The target is a thioesterase from Rhodospirillales.

Target sequence: MTMRDEMIETENRGAIGPVRPEWTDHYGHMNMAFYLVAFDMATDLLWPRLGLGPAFRAQGLGTFAAESWVAYQREVLEGMPLAASSEVLAHDAKRLLLRHRLFHAAEGWQSAECEFLFLCVDLEKRKVAAWPDAIQAAFAANQGGAPAKRLSLKRP

Starting binder sequence: QKEFDLWLFAYIQFRRFEGELSFQDLFNIAKESGNEDLERMYEKLEKIIKEKGISFGQALEVLFAELKRNQ

The predicted pose of the binder on its target:
């Protein structure tokens, strides 16, 4: 495997790992609630690219998951390797709306997708806060052109 | 189910902010979010905490058990 091949995989999708036994029912099908766990793992893979990792937290700031939407297209079974891709759909002074897609890592088909809405939180003041300028720049650099299907930055 | 998803979000926030934000802090942020369904989930947890005199983490376990029984 070459360095170029590894960069291509990293740029497109991040590894989530195999569907775990504790995520499945007696027939080996992934339980719907554990799709949110897998998507939360995708969020952890994304956060460093957006500046939302441990250094962000050390500055007294956090991210609060305020809303989700999930669409299920094709079920996955115990042991199937999963991968995810992520994109920023929209952001404003206090909010981030993103999409994750969940794939079978080897076969490439999409199993599910989600939209997550996050708020910036000031841990010292214990309230919603504005994103630092550097963080908003990272959101803009990672924003795709696709619109959200269900969620919005503000509830109607 | 939608209610399980909201419970899971409350659980994730509990884990992510443990030792930094209290139950009341998270509830206030949920109110500020404008998501009435999430706010209602925190109201349920608050009721359990007050009635049983237990912690946020313990209330999450109690509510999960109640949600499973009502399935």
């Amino acid at each position: 495997m070459t360095m170029r091949d590894e960069m291509i995989e990293t740029e497109n999708r991040g590894a989530i790992g195999p569907v775990r036994p504790e995520w499945t029912d007696h027939y080996g099908h992934m339980n719907m609630a554990f799709y949110l766990v897998a998507f939360d793992m995708a969020t952890d893979l994304l956060w460093p690219r957006l500046g939302l990792g441990p250094a962000f937290r050390a500055q007294g700031l956090g991210t609060f998951a305020a809303e989700s939407w999930v669409a299920y297209q094709r079920e996955v079974l115990e042991g199937m390797p999963l991968a995810a891709s992520s994109e920023v759909l929209a952001h404003d002074a206090k909010r981030l709306l993103l999409r994750h897609r969940l794939f079978h890592a080897a076969e490439g088909w999409q199993s599910a997708e989600c939209e997550f809405l996050f708020l910036c939180v000031d841990l010292e003041k214990r309230k919603v806060a504005a994103w630092p300028d550097a963080i908003q720049a990272a959101f803009a650099a990672n924003q795709g052109g696709a619109p959200a299907k269900r969620l919005s930055l503000k509830r109607p | 189910q939608k209610e399980f998803d909201l419970w899971l979000f409350a659980y994730i926030q509990f884990r992510r902010f443990e030792g930094e934000l209290s139950f009341q802090d998270l509830f206030n942020i949920a109110k500020e979010s404008g998501n009435e369904d999430l706010e209602r989930m925190y109201e349920k947890l608050e009721k359990i905490i007050k009635e049983k005199g237990i912690s946020f983490g313990q209330a999450l376990e109690v509510l999960f058990a109640e949600l499973k029984r009502n399935q």

Every structure and every statement about binding here comes from a computed prediction, and none from a measurement.

The first candidate changes the binder's D to E at position 5 and F to L at position 9, and the predicted consequence is strengthened binding. Both sit in helix 1. E5 keeps the contact with target L36 and, being one carbon longer, also reaches V70. L9 lies against target A65, E67, S68 and F116 as the ring did, giving up only A66, while binder N35 loses a hydrogen bond to target R155. Either the longer reach or the smaller hydrophobe could be responsible. Both substitutions enter the parent sequence, the best design so far, from which the next candidate is made.

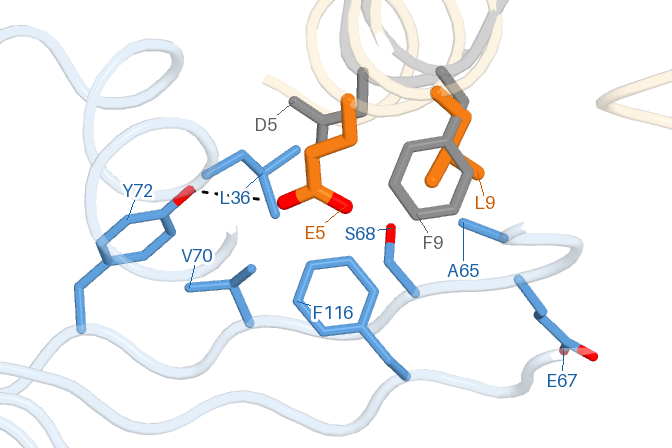
D to E at position 5 and F to L at position 9, with old side chains in gray, new ones in orange, and target residues including L36, V70 and F116 in blue. Here and below, any dashes link polar atoms that lie close in one sampled model; the text follows the consensus of the predictions, so the two can differ.

Predicted affinity following F to Y at position 17 and I to L at position 29 turns out essentially unchanged. In helix 1, Y17 gains a hydrogen bond to the backbone of target T63 but leaves G62 and F64. In helix 2, L29 stays on target F64 and V121 and trades R126 for K127. These look like even exchanges, and the parent sequence stands.

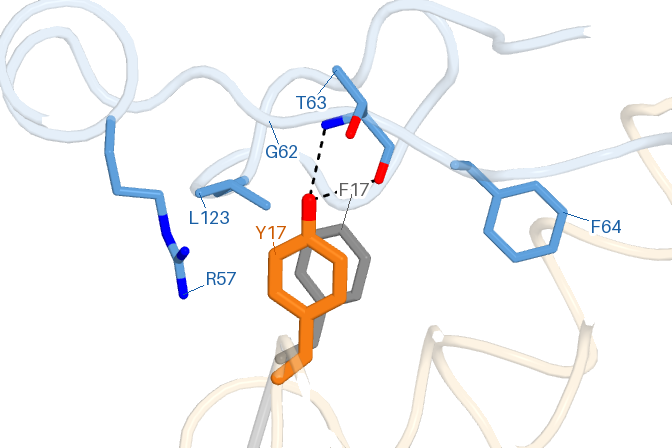
F to Y at position 17, beside target R57, T63, F64 and L123.

For Q to F at position 13 with Q to L at position 71, the computed verdict is a large loss. Binder Q13, in helix 1, rests on target F64 and A65 and hydrogen-bonds to the A65 backbone. The phenyl ring touches both and T63 but cannot make that bond, and binder F17 comes off target F64. Position 71 has no lasting contact in either form, so the likelier cause is a bulky ring fitting poorly against this target strand.

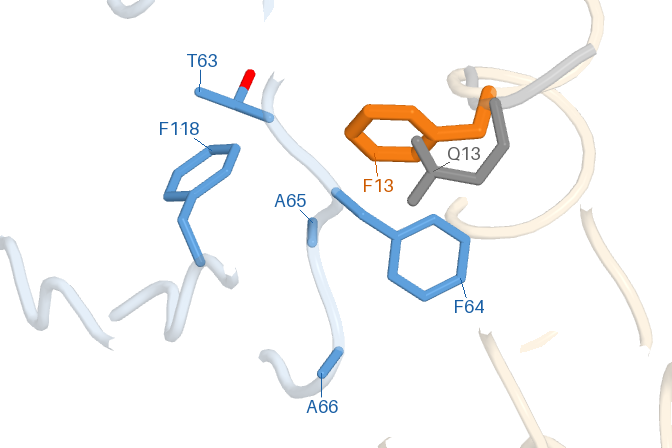
Q to F at position 13, with target T63, F64 and A65.

Consider D to W at position 25 with I to L at position 29. Relative to the parent sequence, predicted affinity is lowered. W25, in helix 2, spreads over target V121, L123 and R126 but forfeits the salt bridge to R126, and L29 holds only target F64 and V121. Several helix 1 contacts shift too. Since L29 appeared in a neutral candidate, suspicion falls on position 25, where added hydrophobic surface may not repay a lost charge pair.

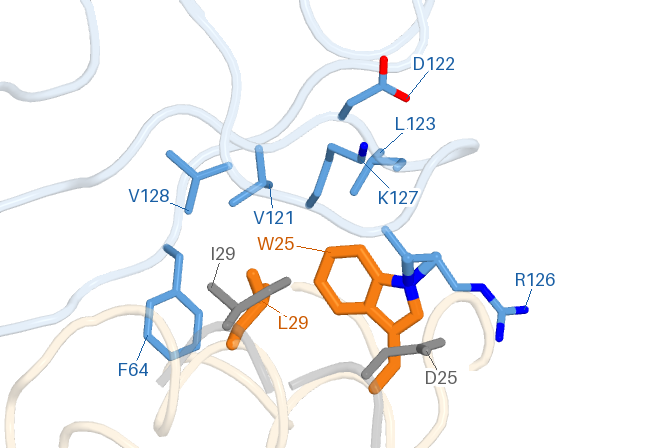
D to W at position 25 and I to L at position 29, near target F64, V121, L123 and R126.

The pairing of E to I at position 20 with L to F at position 26 is worth a look, because it impairs modelled binding. In the loop after helix 1, I20 gives up the salt bridge to target R57 and makes a backbone hydrogen bond to target R126. In helix 2, F26 only grazes target F64, on which leucine rested, and binder F17 loses that residue too. Poorer packing around target F64 is a plausible cause, though neither substitution is isolated.

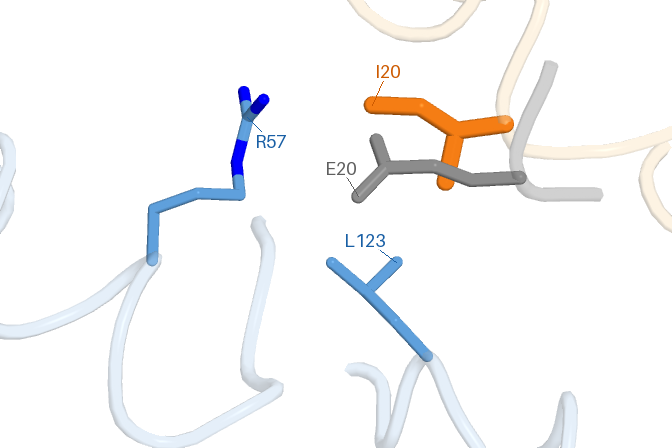
E to I at position 20, with target R57 and L123.

Substituting Q to M at position 71 makes predicted binding no different. This C-terminal residue has no stable hold on the target before or after, and binder E5 slips off target V70 at no evident cost. The result supports blaming position 13 for the earlier large loss.

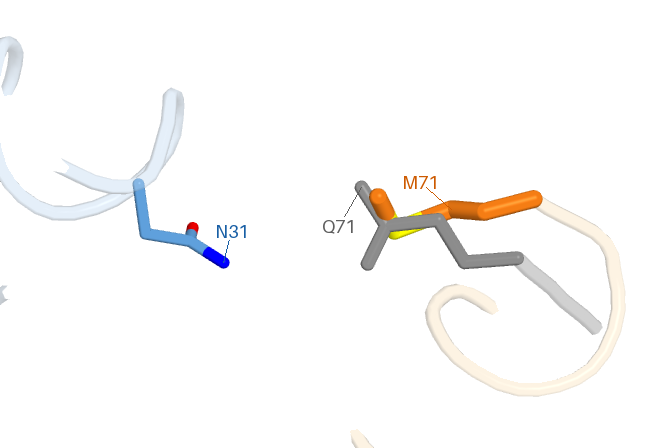
Q to M at position 71, shown with target N31.

The consequence of E to I at position 5 and E to Y at position 32 is preserved binding in the prediction. I5 keeps target L36 but not V70. In helix 2, Y32 still leans on target V128, and its hydrogen bond moves from that residue's backbone to target K94. Each position retains a packing partner, which may be enough. Neither substitution is kept.

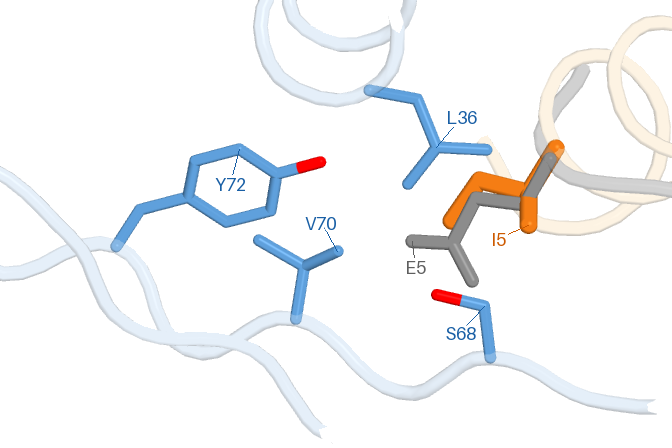
E to I at position 5, near target L36, V70 and Y72.

Computed affinity following Q to N at position 13 and E to I at position 20 turns out higher. N13 preserves the contacts with target F64 and A65, backbone hydrogen bond included, using an amide one carbon shorter. I20 replaces the salt bridge with nonpolar contact against target R57 and L123, and binder I12 gains target F116. The shorter amide may let helix 1 sit more snugly, but I20 also packs differently than it did alongside F26, so the credit cannot be divided. Both join the parent sequence.

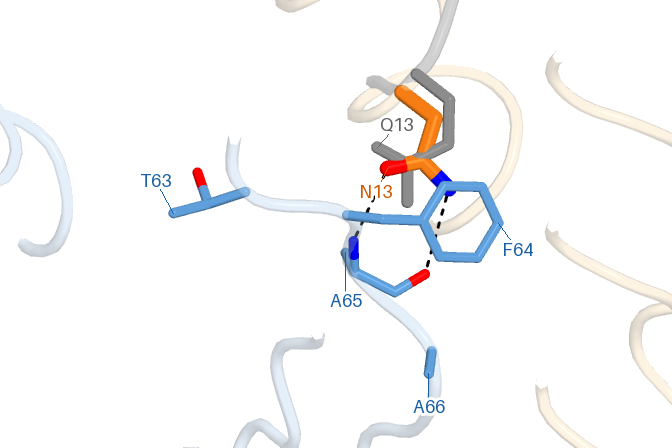
Q to N at position 13, beside target T63, F64, A65 and A66.

The next candidate carries N to D at position 13 and A to R at position 30, and the predicted verdict is a large loss. D13 keeps target F64 but loses A65 and the hydrogen bond. R30 reaches in where alanine hardly touched, meeting target F64 and bonding to the A65 backbone itself. Binder F17 loses target T63, and binder I20 and L21 both lose target L123. A carboxylate lacks the amide's hydrogen donor, and partly burying either new charge could be costly.

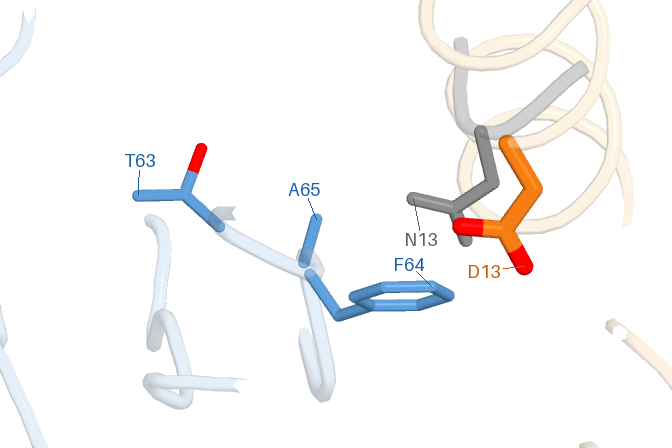
N to D at position 13, with target T63, F64 and A65.

Consider L to M at position 8 with N to S at position 13. Against the parent sequence, modelled affinity is neither raised nor lowered. M8, in helix 1, extends from target L36 to A33 and V37, while S13 retains only target F64. The bond to target A65 can thus go without a net penalty, either because a small neutral residue is tolerated or because methionine compensates.

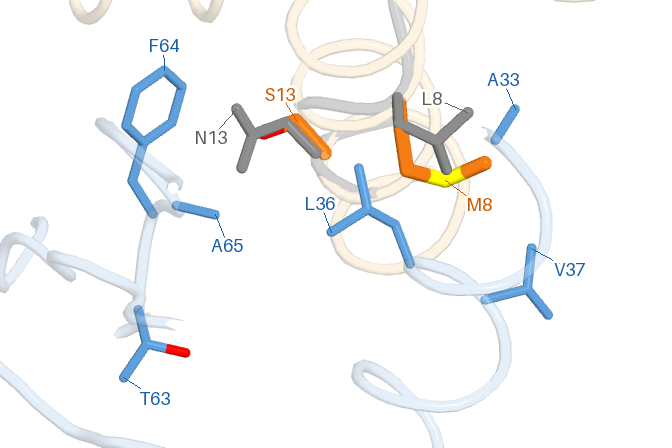
L to M at position 8 and N to S at position 13, with target A33, L36, V37, F64 and A65.

Combining F to V at position 4 with Y to T at position 42 merits a look, because it impairs predicted binding. V4, early in helix 1, touches target A33 just as phenylalanine did. In helix 3, Y42 only brushes target F64, and T42 has no consistent contact. The interface does little to explain the loss, though removing two aromatic side chains might loosen the binder's own fold.

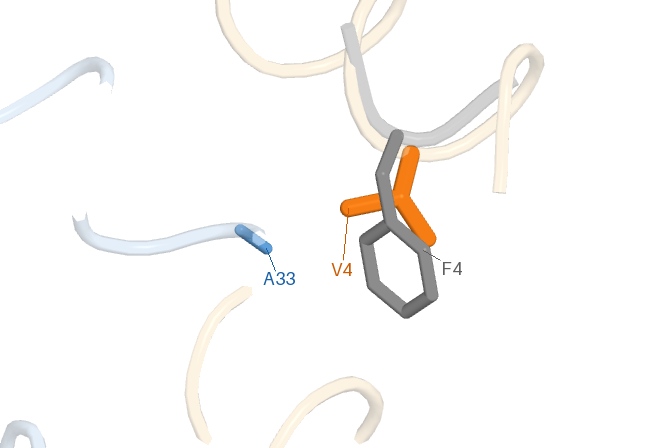
F to V at position 4, next to target A33.

Changing L to S at position 8 makes predicted binding stronger. Serine stays against target L36 and adds a hydrogen bond to the backbone of target A33. Its neighbours gain as well: binder E5 bonds to target Y72, binder W7 meets target A33, and binder Y11 meets target V37. As a lone substitution, it earns the credit. A small polar side chain probably lets helix 1 settle closer to the target helix, and S8 enters the parent sequence.

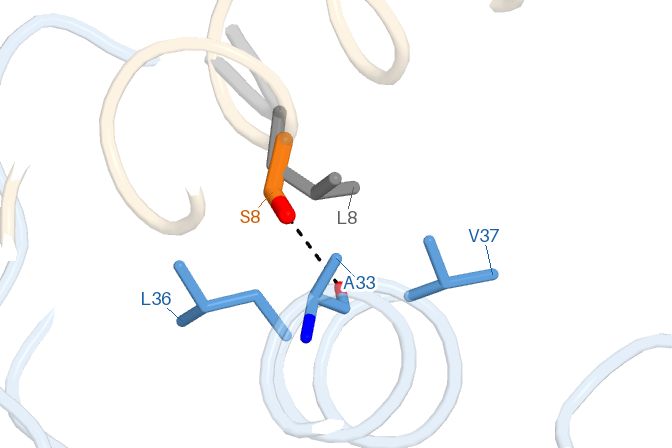
L to S at position 8, with target A33, L36 and V37.

With F to L at position 4 and N to W at position 13, the modelled consequence is weakened binding. L4 still touches target A33, and W13 keeps target F64, A65 and the backbone hydrogen bond. Elsewhere, binder E5 loses target V70, binder I12 loses target F116, and binder R16 swaps its bond to target T63 for one to the D40 backbone. The indole may be displacing helix 1, which would make size at position 13 matter even with the bond intact. A contribution from L4 remains possible.

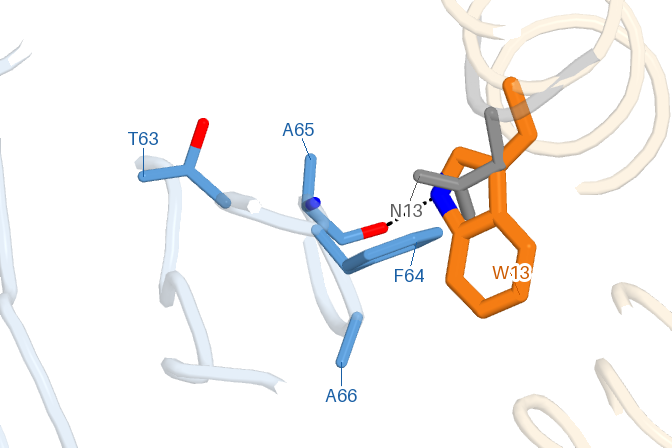
N to W at position 13, beside target T63, F64, A65 and A66.

Expected affinity following R to E at position 16 and I to L at position 29 turns out about the same. Binder R16, in helix 1, pairs with target D40, bonds to T63 and lies on F118. E16 abandons all three for a salt bridge to target R57, while L29 again trades target R126 for K127. With both charges available nearby, the target seems able to accommodate the reversal.

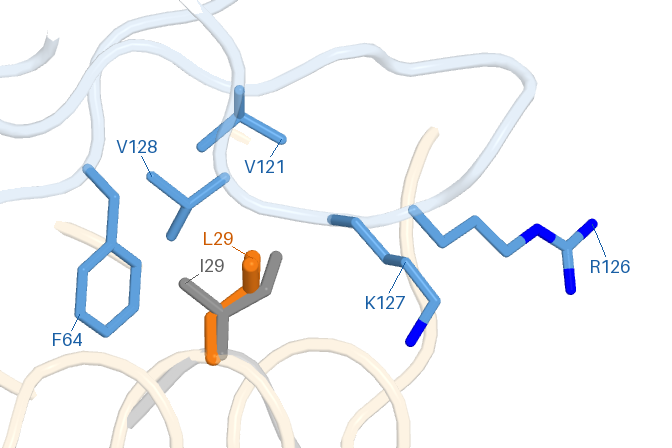
I to L at position 29, among target F64, V121, R126 and K127.

For L to M at position 21, the computed verdict is neutral. This loop residue keeps target L123 and R126 and adds V121, while binder I29 shifts from target R126 to K127. One flexible hydrophobe appears to serve as well as the other, so leucine stays.

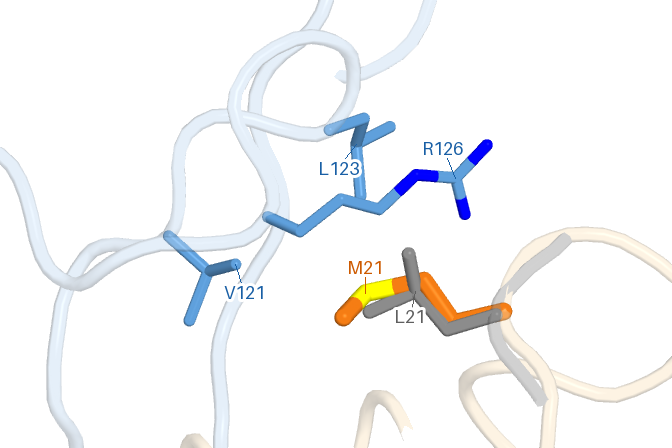
L to M at position 21, with target V121, L123 and R126.

Consider L to M at position 9. Predicted affinity is level with that of the parent sequence. Methionine covers the same stretch of target strand at A65, E67 and S68 but no longer meets F116, which suggests that this particular contact is dispensable.

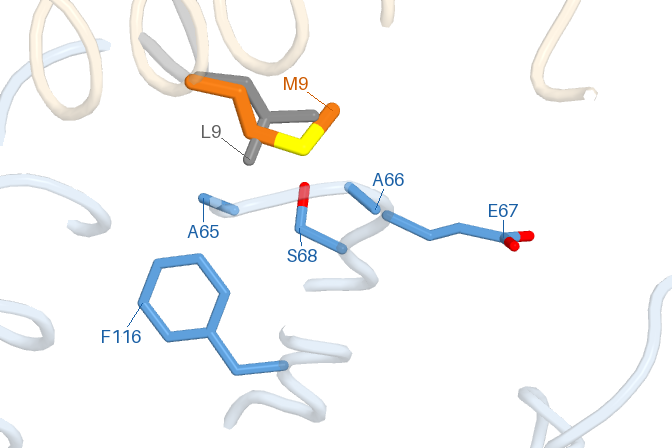
L to M at position 9, near target A65, E67, S68 and F116.

N to Y at position 35 is worth a look, because it hardly moves modelled binding. From the loop after helix 2, N35 bonds to the backbone of target A66. Tyrosine instead lies across target A66, E67, L117, L119 and P156 and bonds to R95, but binder E32 loses its hold on target V128. The losses may offset the broader footprint, and the substitution is not kept.

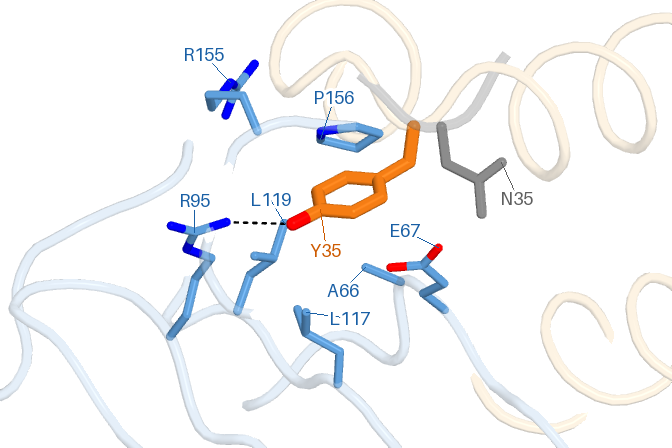
N to Y at position 35, with target A66, E67, R95, L117, L119 and P156.

Making both R to K at position 16 and S to N at position 33 leaves predicted binding no different. K16 forms salt bridges with target D40 and D44 but lacks arginine's contacts with T63 and F118. In helix 2, N33 bonds to target R95 and rests on L119, where serine made only glancing contact. Binder N35 moves its bond from target A66 to E67. The polar contacts seem to rearrange without net benefit.

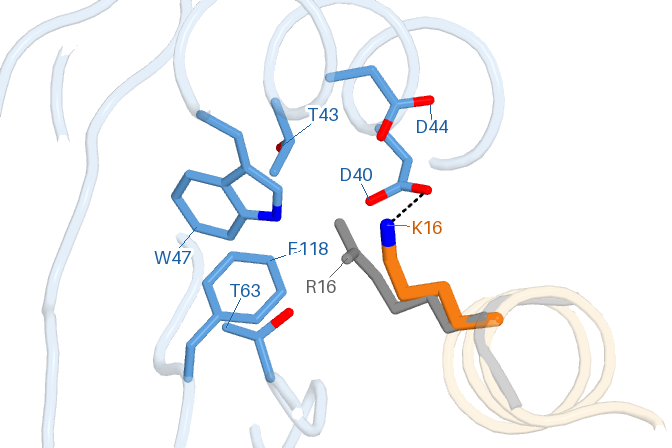
R to K at position 16, near target D40, D44, T63 and F118.

The predicted consequence of F to R at position 4 is preserved binding. The ring sits on target A33, whereas arginine merely skims N31 and A33. That contact apparently contributes little, which points toward positions 42 and 13 in the two weaker candidates that also changed position 4. The parent sequence stands.

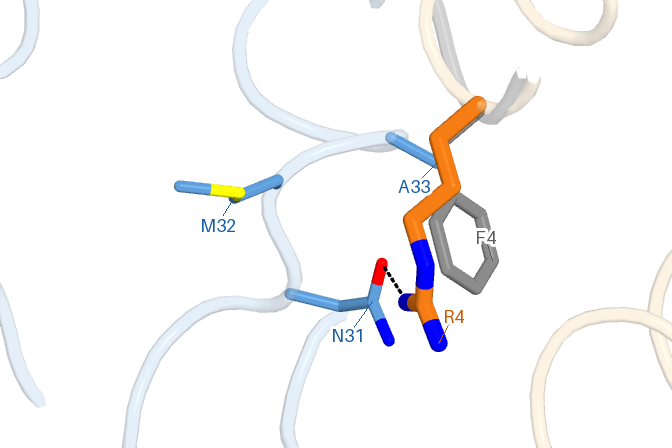
F to R at position 4, beside target N31, M32 and A33.

The best design overall is the candidate that introduces S8, and its predicted binding is far better than that of the start, with a confidently modelled interface. It carries D to E at position 5, L to S at position 8, F to L at position 9, Q to N at position 13 and E to I at position 20.

Final binder sequence: QKEFELWSLAYINFRRFEGILSFQDLFNIAKESGNEDLERMYEKLEKIIKEKGISFGQALEVLFAELKRNQ

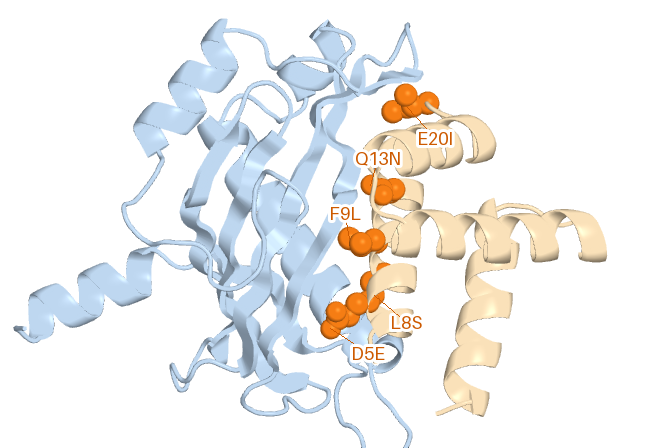
The whole final complex, with the target in pale blue, the binder in pale orange and the side chains that differ from the start as orange spheres.

The predictions favor a binder whose first helix fits closely against both the target helix spanning A33 to D40 and the target strand spanning T63 to V70. The clearest preference is serine over leucine at binder position 8, where it bonds to the target backbone. Position 13 does best with a compact, uncharged polar residue, asparagine in the best design. Glutamate at 5, a medium aliphatic residue at 9 and isoleucine at 20 belong to favored pairs, although their separate contributions are unknown.

The predictions also favor keeping binder F17, L21, L26, I29 and L38 as a hydrophobic cover over target F64, V121 and L123, with binder D25 paired to target R126. Position 16 finds a salt bridge with either charge, positions 4 and 71 tolerate the single substitutions tried, and extra contacts from 21, 33 or 35 bring no computed gain. The things to avoid, all inferred from paired substitutions, are an aromatic or acidic residue at 13, added bulk at 26 or 30 beside target F64, tryptophan in place of D25, and a small residue in place of Y42.